Biochemist: The target is the HrpF protein: MSIAQISLPKGVGPHAEKLFDAITQASNADELNRAGGKAEGFVLGLESTKAIKSQVAESLYVAYDDAASQRAAELA

The starting antibody Fv, numbered sequentially along each chain, is: VH: QVQLVQSGAEVKKPGASVKVSCKAFGYTFTRYAIHWVRQAPGQGLEWVGWIDANNGLTNYAQKFQGRVTMTRDTSISTAYMELSRLRSDDTAVYYCARYTNWIQYLGIWGQGTMVTVSS VL: DIQMTQSPSSVSASVGDRVTIACRASESNGYAVNWYQQRPGKAPQLLIYADDTLQSGVPSRFSGSGSGTDFTLTINSLQPEDFATYYCQQYYPNIVTFGGGTKLEIK

This is the structural model for those sequences.
């Protein structure tokens, strides 16, 4: 996963991490879909308010999508 | 114990290349980026770039674009930094350091590798 | 790119003194500042992260503060082992920038 180098504003990082953990630890598909949706909404909110640059937003989307895809495979 | 162990000191002539290694112990190598930071004698810290140990993506400081190549070998948990077309002002100690995600600091540092460039 | 201007470049102090080191970012971007200690002949070590959080094992005489563009490291009751060089650092957007360093010397 490419999360290790993502550059985030101070107050954003802990929330981004909690959302990531909710994805990787989801116990079923419904939890996974909700966690993925919350993470996507979070990144959209950060980008649309210009709290993060587009390249950072892209990195977050990729990281969350990769985590969700991996967790979905584990749950199958 | 978590640590980074670097290769030994190098002496090079101008125009040559150097490749420094950084072997990781005590943690899952592919979960973290490795940063390279250099320090010329008597000078401050200068960031060279990073490599994502998992997928091999890199980002280099503008000053080093075109002269630095960072790679890794996940089978032996080792990162490499190669600097080409060496000049005397590349003389420095080169450190590798592990980047801690989400909080964004360099928490684990290698012992440093002295690279001396002289004719 | 962000520039980190660190001051002073050097300071002389005695054991027991209070020392304050400043770091100024060229713009306010909301990203954290970290502080590193480097003893002579050694690699840097993380001291403070996220502006004001002490790394595990760091004595409480060290503290960090600041926001926006202005950040400080304070050492209360200076000890012999504190004579070292200190660096501030920020990671934004995808690049690491260090301050120029502050060498703390025995008076």
């Amino acid at each position: 996963m490419s999360i290790a180098q993502i550059s985030l504003p101070k107050g954003v990082g802990p929330h981004a991490e909690k959302l990531f953990d909710a994805i990787t630890q989801a116990s079923n598909a419904d939890e996974l879909n909700r966690a993925g949706g919350k993470a996507e909404g979070f990144v959209l909110g950060l980008e649309s308010t210009k709290a993060i640059k587009s390249q950072v937003a892209e990195s977050l989307y990729v990281a969350y999508d990769d985590a969700a895809s991996q967790r979905a495979a584990e749950l199958a | 114990q978590v640590q980074l162990v670097q290769s030994g000191a190098e002496v090079k002539k101008p125009g040559a290349s150097v490749k420094v290694s950084c072997k990781a112990f005590g943690y899952t190598f592919t979960r973290y980026a490795i940063h390279w930071v250099r320090q010329a004698p008597g000078q401050g810290l200068e960031w060279v770039g990073w490599i994502d140990a998992n997928n091999g993506l890199t980002n280099y400081a503008q000053k080093f674009q075109g002269r630095v190549t960072m790679t890794r070998d996940t089978s032996i948990s080792t990162a490499y930094m190669e600097l080409s077309r060496l000049r005397s002002d590349d003389t420095a100690v080169y450190y590798c350091a592990r980047y801690t995600n989400w909080i964004q600091y360099l928490g684990i540092w290698g012992q440093g590798t002295m690279v001396t460039v002289s004719s | 790119d962000i520039q980190m201007t660190q001051s002073p470049s050097s300071v002389s102090a005695s054991v027991g003194d209070r020392v304050t080191i400043a770091c100024r970012a060229s713009e306010s971007n909301g990203y954290a500042v970290n502080w590193y200690q480097q003893r002579p002949g050694k690699a840097p070590q993380l001291l403070i992260y996220a502006d004001d959080t002490l790394q595990s094992g760091v004595p409480s005489r060290f503290s960090g503060s600041g926001s926006g563009t202005d950040f400080t490291l304070t050492i209360n009751s200076l000890q012999p082992e504190d004579f070292a060089t200190y660096y501030c650092q920020q990671y934004y957007p995808n690049i690491v920038t260090f301050g120029g360093g502050t060498k703390l010397e025995i008076k």

Structural biologist: All structures and effects on binding here are computed predictions, not laboratory measurements.

Biochemist: What does light-chain Gly30Glu/Tyr31Phe do?

Structural biologist: Predicted affinity falls. In the starting design, our reference, light-chain Gly30 makes a backbone-to-backbone hydrogen bond with target Lys10. Its CDR-L1 neighbour Tyr31 bonds to the backbone of target Ser7 and lies against Ser7, Leu8 and Pro9. The variant cannot be placed reliably, and neither swap can be blamed alone.

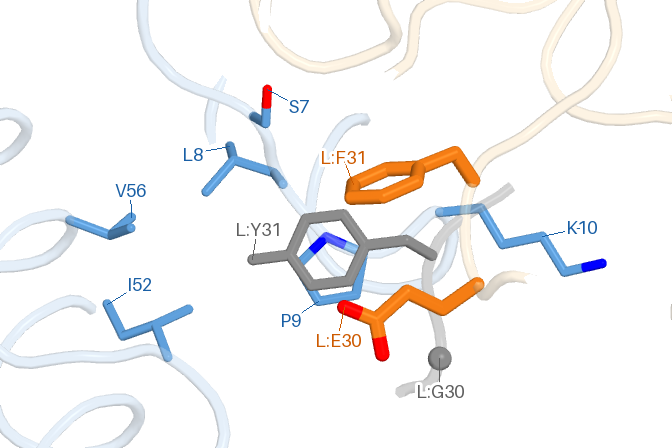
Light-chain Gly30Glu/Tyr31Phe near target Ser7 to Lys10, with old side chains gray, new ones orange and target residues blue. The close-ups each come from a single predicted structure, whose polar contacts are dashed; a bond that most other predictions lack is treated as absent in the text.

Biochemist: And heavy-chain Tyr32Trp/Asn55Pro with light-chain Pro93Asp/Asn94Asp?

Structural biologist: Predicted affinity rises sharply, making this the reference. Both CDR-L3 positions previously only grazed the target. Now light-chain Asp93 forms a salt bridge with target Lys53, and both aspartates hydrogen-bond to target Ser7. Heavy-chain Pro55 gains contact with target Met1, while heavy-chain Trp32 has no steady partner. The new polar contacts plausibly help, but four swaps arrive together.

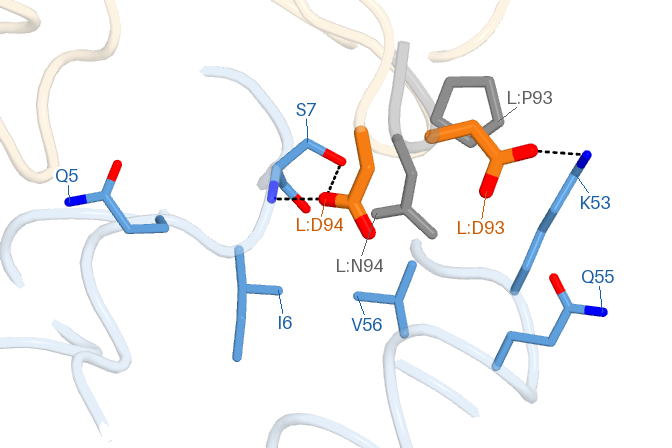
Light-chain Pro93Asp/Asn94Asp near target Ser7, Lys53 and Gln55.

Biochemist: What about light-chain Asp51Leu/Tyr92Pro?

Structural biologist: There is a large fall in predicted affinity, with no dependable model of the complex. Leucine cannot keep the salt bridge from light-chain Asp51 to target Lys10. Light-chain Tyr92 only brushes the target, but proline there might distort CDR-L3.

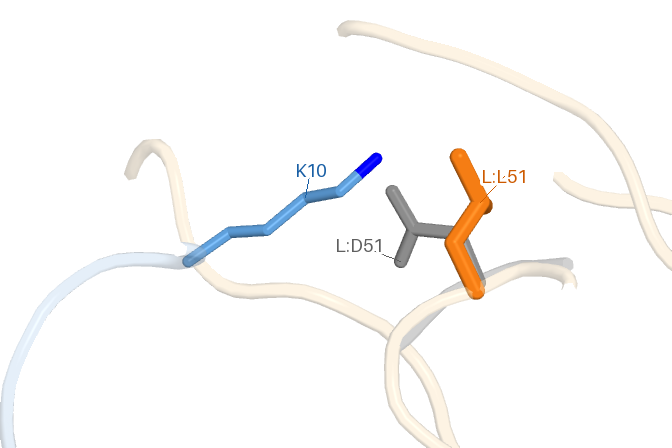
Light-chain Asp51Leu, overlaid on the reference pose, beside target Lys10.

Biochemist: How does light-chain Ala32Gly fare?

Structural biologist: Predicted affinity falls. The alanine rests against target Lys10, which glycine hardly reaches, and light-chain Asp94 loses hydrogen bonds to target Ser7. The methyl group probably both fills space and steadies CDR-L1.

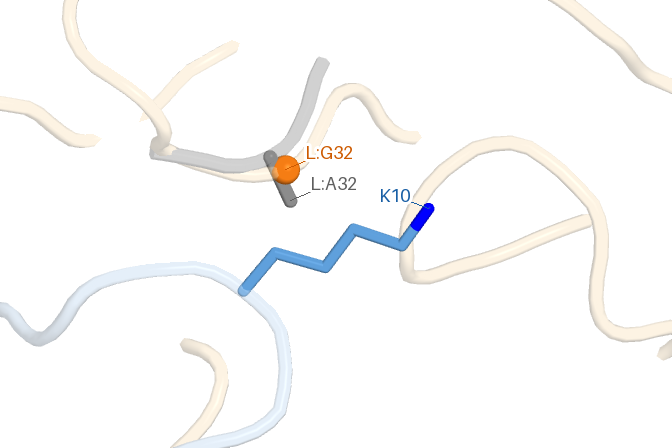
Light-chain Ala32Gly beside target Lys10.

Biochemist: And heavy-chain Trp32Tyr?

Structural biologist: Predicted affinity rises, so the reference takes back the starting tyrosine. Neither residue at this CDR-H1 position touches the target consistently, so the contacts do not explain the gain.

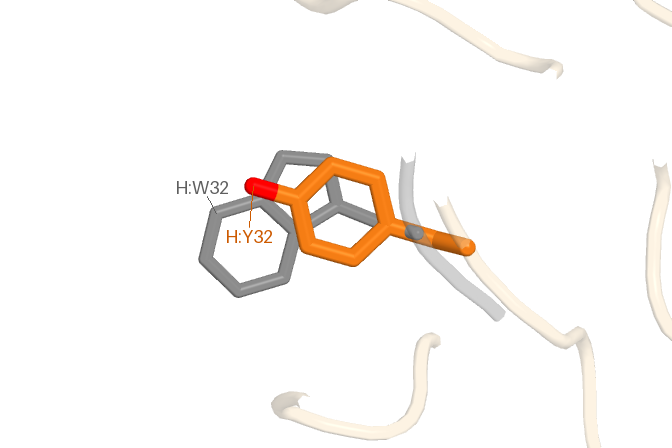
Heavy-chain Trp32Tyr, with no target residue near enough to show.

Biochemist: What happens with heavy-chain Pro55Asn and light-chain Asp94Glu?

Structural biologist: Predicted affinity falls steeply. Light-chain Glu94 keeps its backbone bond to target Ser7 but lacks the side-chain bonds of aspartate, perhaps because it is one carbon too long. Heavy-chain position 55 skims target Ser2 either way, though losing proline's rigidity could also matter.

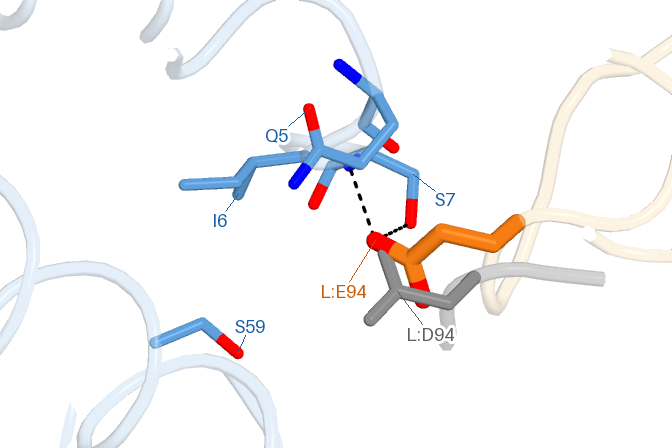
Light-chain Asp94Glu near target Gln5, Ile6 and Ser7.

Biochemist: And heavy-chain Asp52Ser with light-chain Tyr31Arg/Ala50Leu/Tyr91Phe?

Structural biologist: Predicted affinity falls a long way, and the binding geometry becomes uncertain. In the reference, heavy-chain Asp52 hydrogen-bonds to target Ser2, and light-chain Tyr31 and Tyr91 bond to the target backbone at Ser7 and Gln5. Light-chain Ala50 just grazes target Lys10. Several polar groups change at once, so the cause cannot be singled out.

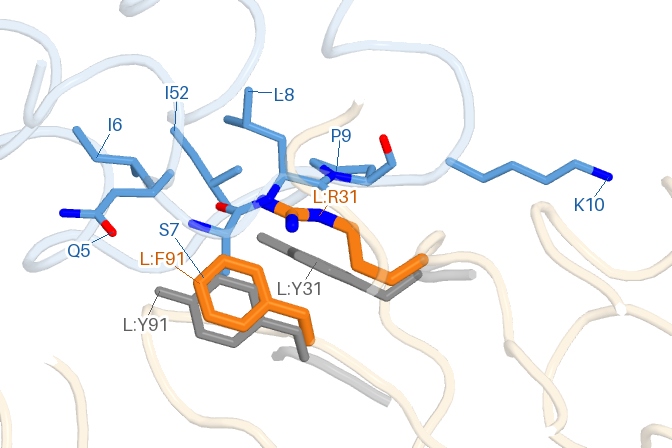
Light-chain Tyr31Arg/Tyr91Phe, overlaid on the reference pose, along target Gln5 to Lys10.

Biochemist: What does heavy-chain Tyr99Phe/Ile103Tyr do?

Structural biologist: With this CDR-H3 pair, predicted affinity falls. Heavy-chain Tyr103 sits against target Pro14 as isoleucine did, but heavy-chain position 99 loosens from target Gln5, and heavy-chain Trp102 stops packing against target Ala4. The bulkier residue at 103 may shift the loop, though this pair cannot establish that.

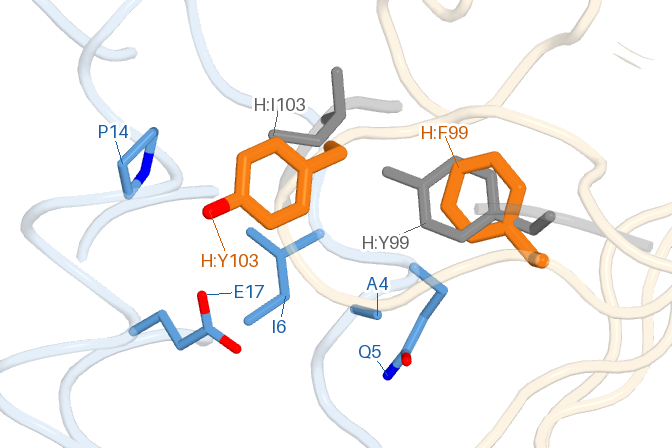
Heavy-chain Tyr99Phe/Ile103Tyr near target Ala4, Gln5 and Pro14.

Biochemist: And heavy-chain Leu57Glu/Tyr99Phe?

Structural biologist: Predicted affinity rises, and both swaps enter the reference. In CDR-H2, heavy-chain Leu57 only brushed target Ser2, whereas glutamate lies against target Met1 and hydrogen-bonds to its backbone, which a leucine side chain cannot do. Heavy-chain Phe99 keeps the contact with target Gln5. That suggests glutamate helps here and heavy-chain Tyr103 hurt before, although neither is tested alone.

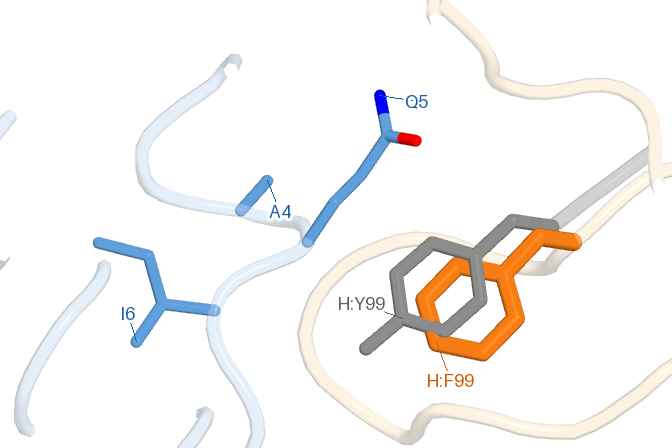
Heavy-chain Tyr99Phe beside target Ala4, Gln5 and Ile6.

Biochemist: How about light-chain Tyr31Trp?

Structural biologist: Predicted affinity falls sharply, leaving no trustworthy pose. Tyrosine lies along target Ser7, Leu8 and Pro9 while bonding to the Ser7 backbone. Tryptophan is also aromatic, but its larger ring system probably cannot reproduce that fit and bond.

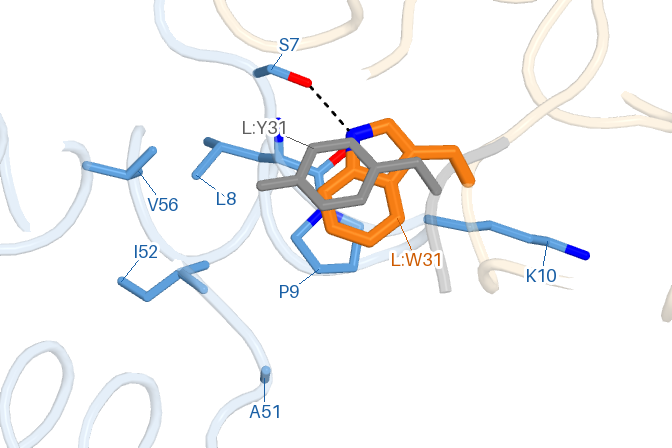
Light-chain Tyr31Trp near target Ser7, Leu8 and Pro9.

Biochemist: And light-chain Tyr31Phe?

Structural biologist: Again the fall in predicted affinity is large, and the complex is not reliably modelled. Phenylalanine keeps the ring and removes only the hydroxyl, which points to the hydrogen bond with the target Ser7 backbone as a key anchor.

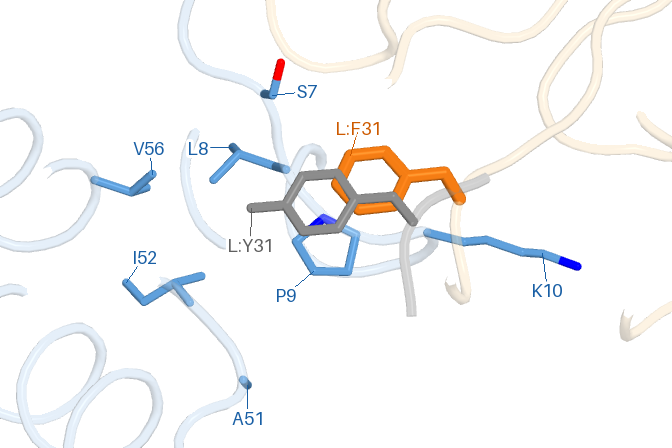
Light-chain Tyr31Phe near target Ser7, Leu8 and Pro9.

Biochemist: What comes of heavy-chain Trp102Ser?

Structural biologist: Predicted affinity falls. This CDR-H3 tryptophan spans target Ile3, Ala4, Gly13, Ala16, Glu17 and Phe20, all in helices, and its backbone bonds to that of Ala4. Serine reaches only target Pro14 and Glu17. Its new hydrogen bond to Glu17 apparently cannot replace such broad, largely nonpolar packing.

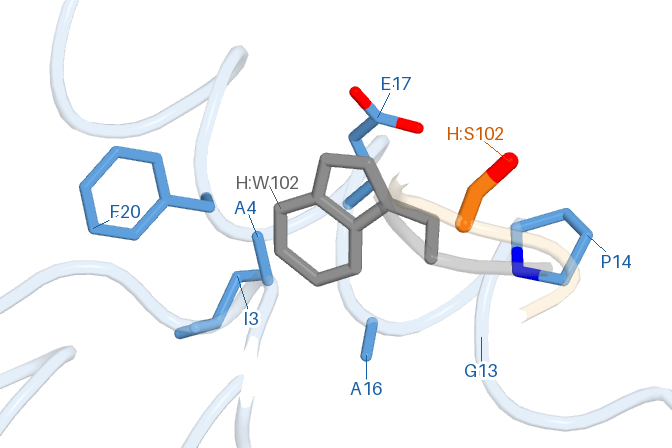
Heavy-chain Trp102Ser among target Ile3, Ala4, Pro14, Glu17 and Phe20.

Biochemist: And light-chain Asp94Asn?

Structural biologist: Predicted affinity rises, and the starting asparagine rejoins the reference. Both residues touch target Met1 and hydrogen-bond alike to target Ser7, so the contacts leave the gain unexplained. Possibly a neutral amide of the same length costs less to bury than a charge.

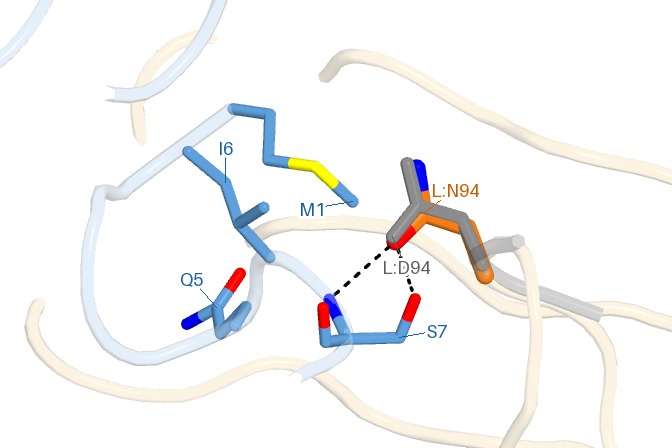
Light-chain Asp94Asn near target Met1 and Ser7.

Biochemist: What about light-chain Tyr31Thr/Tyr91Ser?

Structural biologist: A steep fall in predicted affinity follows, with no credible placement on the target. Both tyrosines press against target Ser7 and bond to the target backbone. Threonine and serine retain hydroxyls, but presumably lack the reach and packing surface that the rings provide.

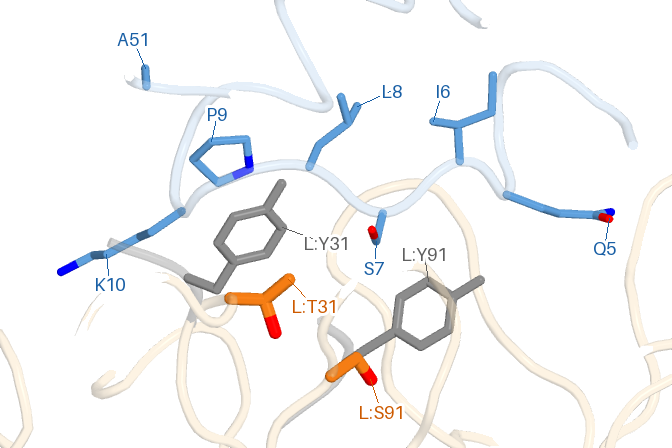
Light-chain Tyr31Thr/Tyr91Ser, overlaid on the reference pose, along target Gln5 to Lys10.

Biochemist: And heavy-chain Tyr32Trp/Ala33Asp/Asp52Met with light-chain Tyr31Val?

Structural biologist: Predicted affinity falls heavily, and the new contacts cannot be read with confidence. In the reference, heavy-chain Ala33 sits against target Gln5, and heavy-chain Asp52 bonds to the target Ser2 backbone. Losing light-chain Tyr31 might suffice, given its single swaps, but the heavy-chain changes may add to the cost.

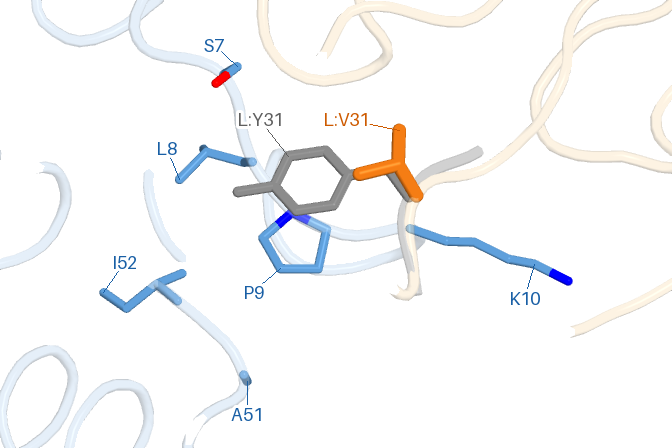
Light-chain Tyr31Val, overlaid on the reference pose, near target Ser7, Leu8 and Pro9.

Biochemist: How does heavy-chain Phe99Tyr/Asn101Leu fare?

Structural biologist: Predicted affinity falls sharply. The two positions still touch target Gln5 and Ala4, respectively. However, heavy-chain Trp102 and Gln104 lose their bonds to the target Ala4 backbone, and heavy-chain Ile103 leaves target Pro14. Earlier references tolerate tyrosine at 99, so I suspect asparagine at 101 helps shape CDR-H3, but the swaps are not separated.

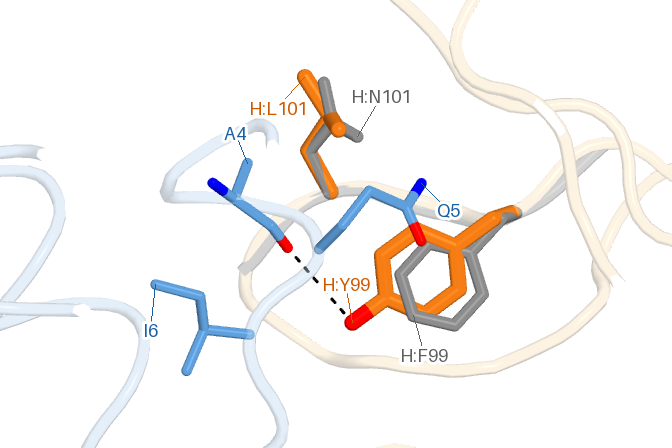
Heavy-chain Phe99Tyr/Asn101Leu beside target Ala4, Gln5 and Ile6.

Biochemist: Which design ranks highest overall?

Structural biologist: The reference set by light-chain Asp94Asn, whose predicted affinity is far above the start. Its net changes are heavy-chain Asn55Pro/Leu57Glu/Tyr99Phe and light-chain Pro93Asp. Its sequence is: VH: QVQLVQSGAEVKKPGASVKVSCKAFGYTFTRYAIHWVRQAPGQGLEWVGWIDANPGETNYAQKFQGRVTMTRDTSISTAYMELSRLRSDDTAVYYCARFTNWIQYLGIWGQGTMVTVSS VL: DIQMTQSPSSVSASVGDRVTIACRASESNGYAVNWYQQRPGKAPQLLIYADDTLQSGVPSRFSGSGSGTDFTLTINSLQPEDFATYYCQQYYDNIVTFGGGTKLEIK

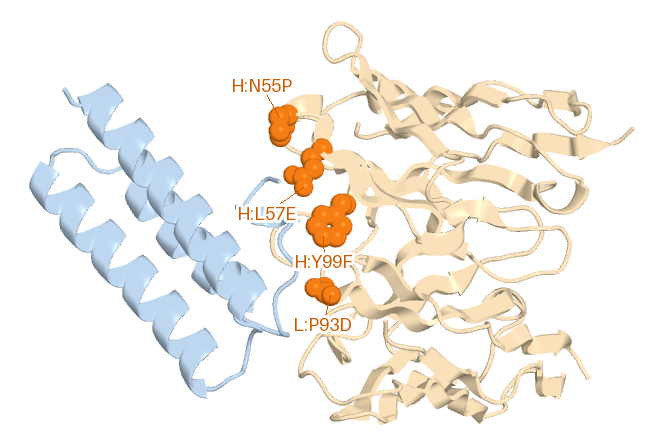
The whole final complex, with the target pale blue, the binder pale orange and side chains that differ from the start as orange spheres.

Biochemist: So what does this target want from a binder?

Structural biologist: The predictions favor gripping target Met1 to Lys10, largely through hydrogen bonds to its backbone. The clearest requirement is light-chain Tyr31, hydroxyl included. Single swaps also support light-chain Ala32 against target Lys10, a short neutral amide at light-chain 94 beside target Ser7, and the large ring of heavy-chain Trp102 across the helical surface. Heavy-chain 32 prefers tyrosine to tryptophan, for unclear reasons.

On the less direct evidence of combined swaps, the predictions favor light-chain Asp51 opposite target Lys10, plus light-chain Tyr91 and Asp93 around target Ser7. Asp93 keeps only its backbone bond in the final model, so its earlier salt bridge may be dispensable. They also favor heavy-chain Asp52, Pro55 and Glu57 near the target's first residues, and heavy-chain Phe99, Asn101 and Ile103 in CDR-H3.

They argue against replacing the two anchoring light-chain tyrosines, removing the acid facing target Lys10, lengthening light-chain 94, shrinking light-chain 32 or heavy-chain 102, and putting leucine at heavy-chain 101 or tyrosine at heavy-chain 103.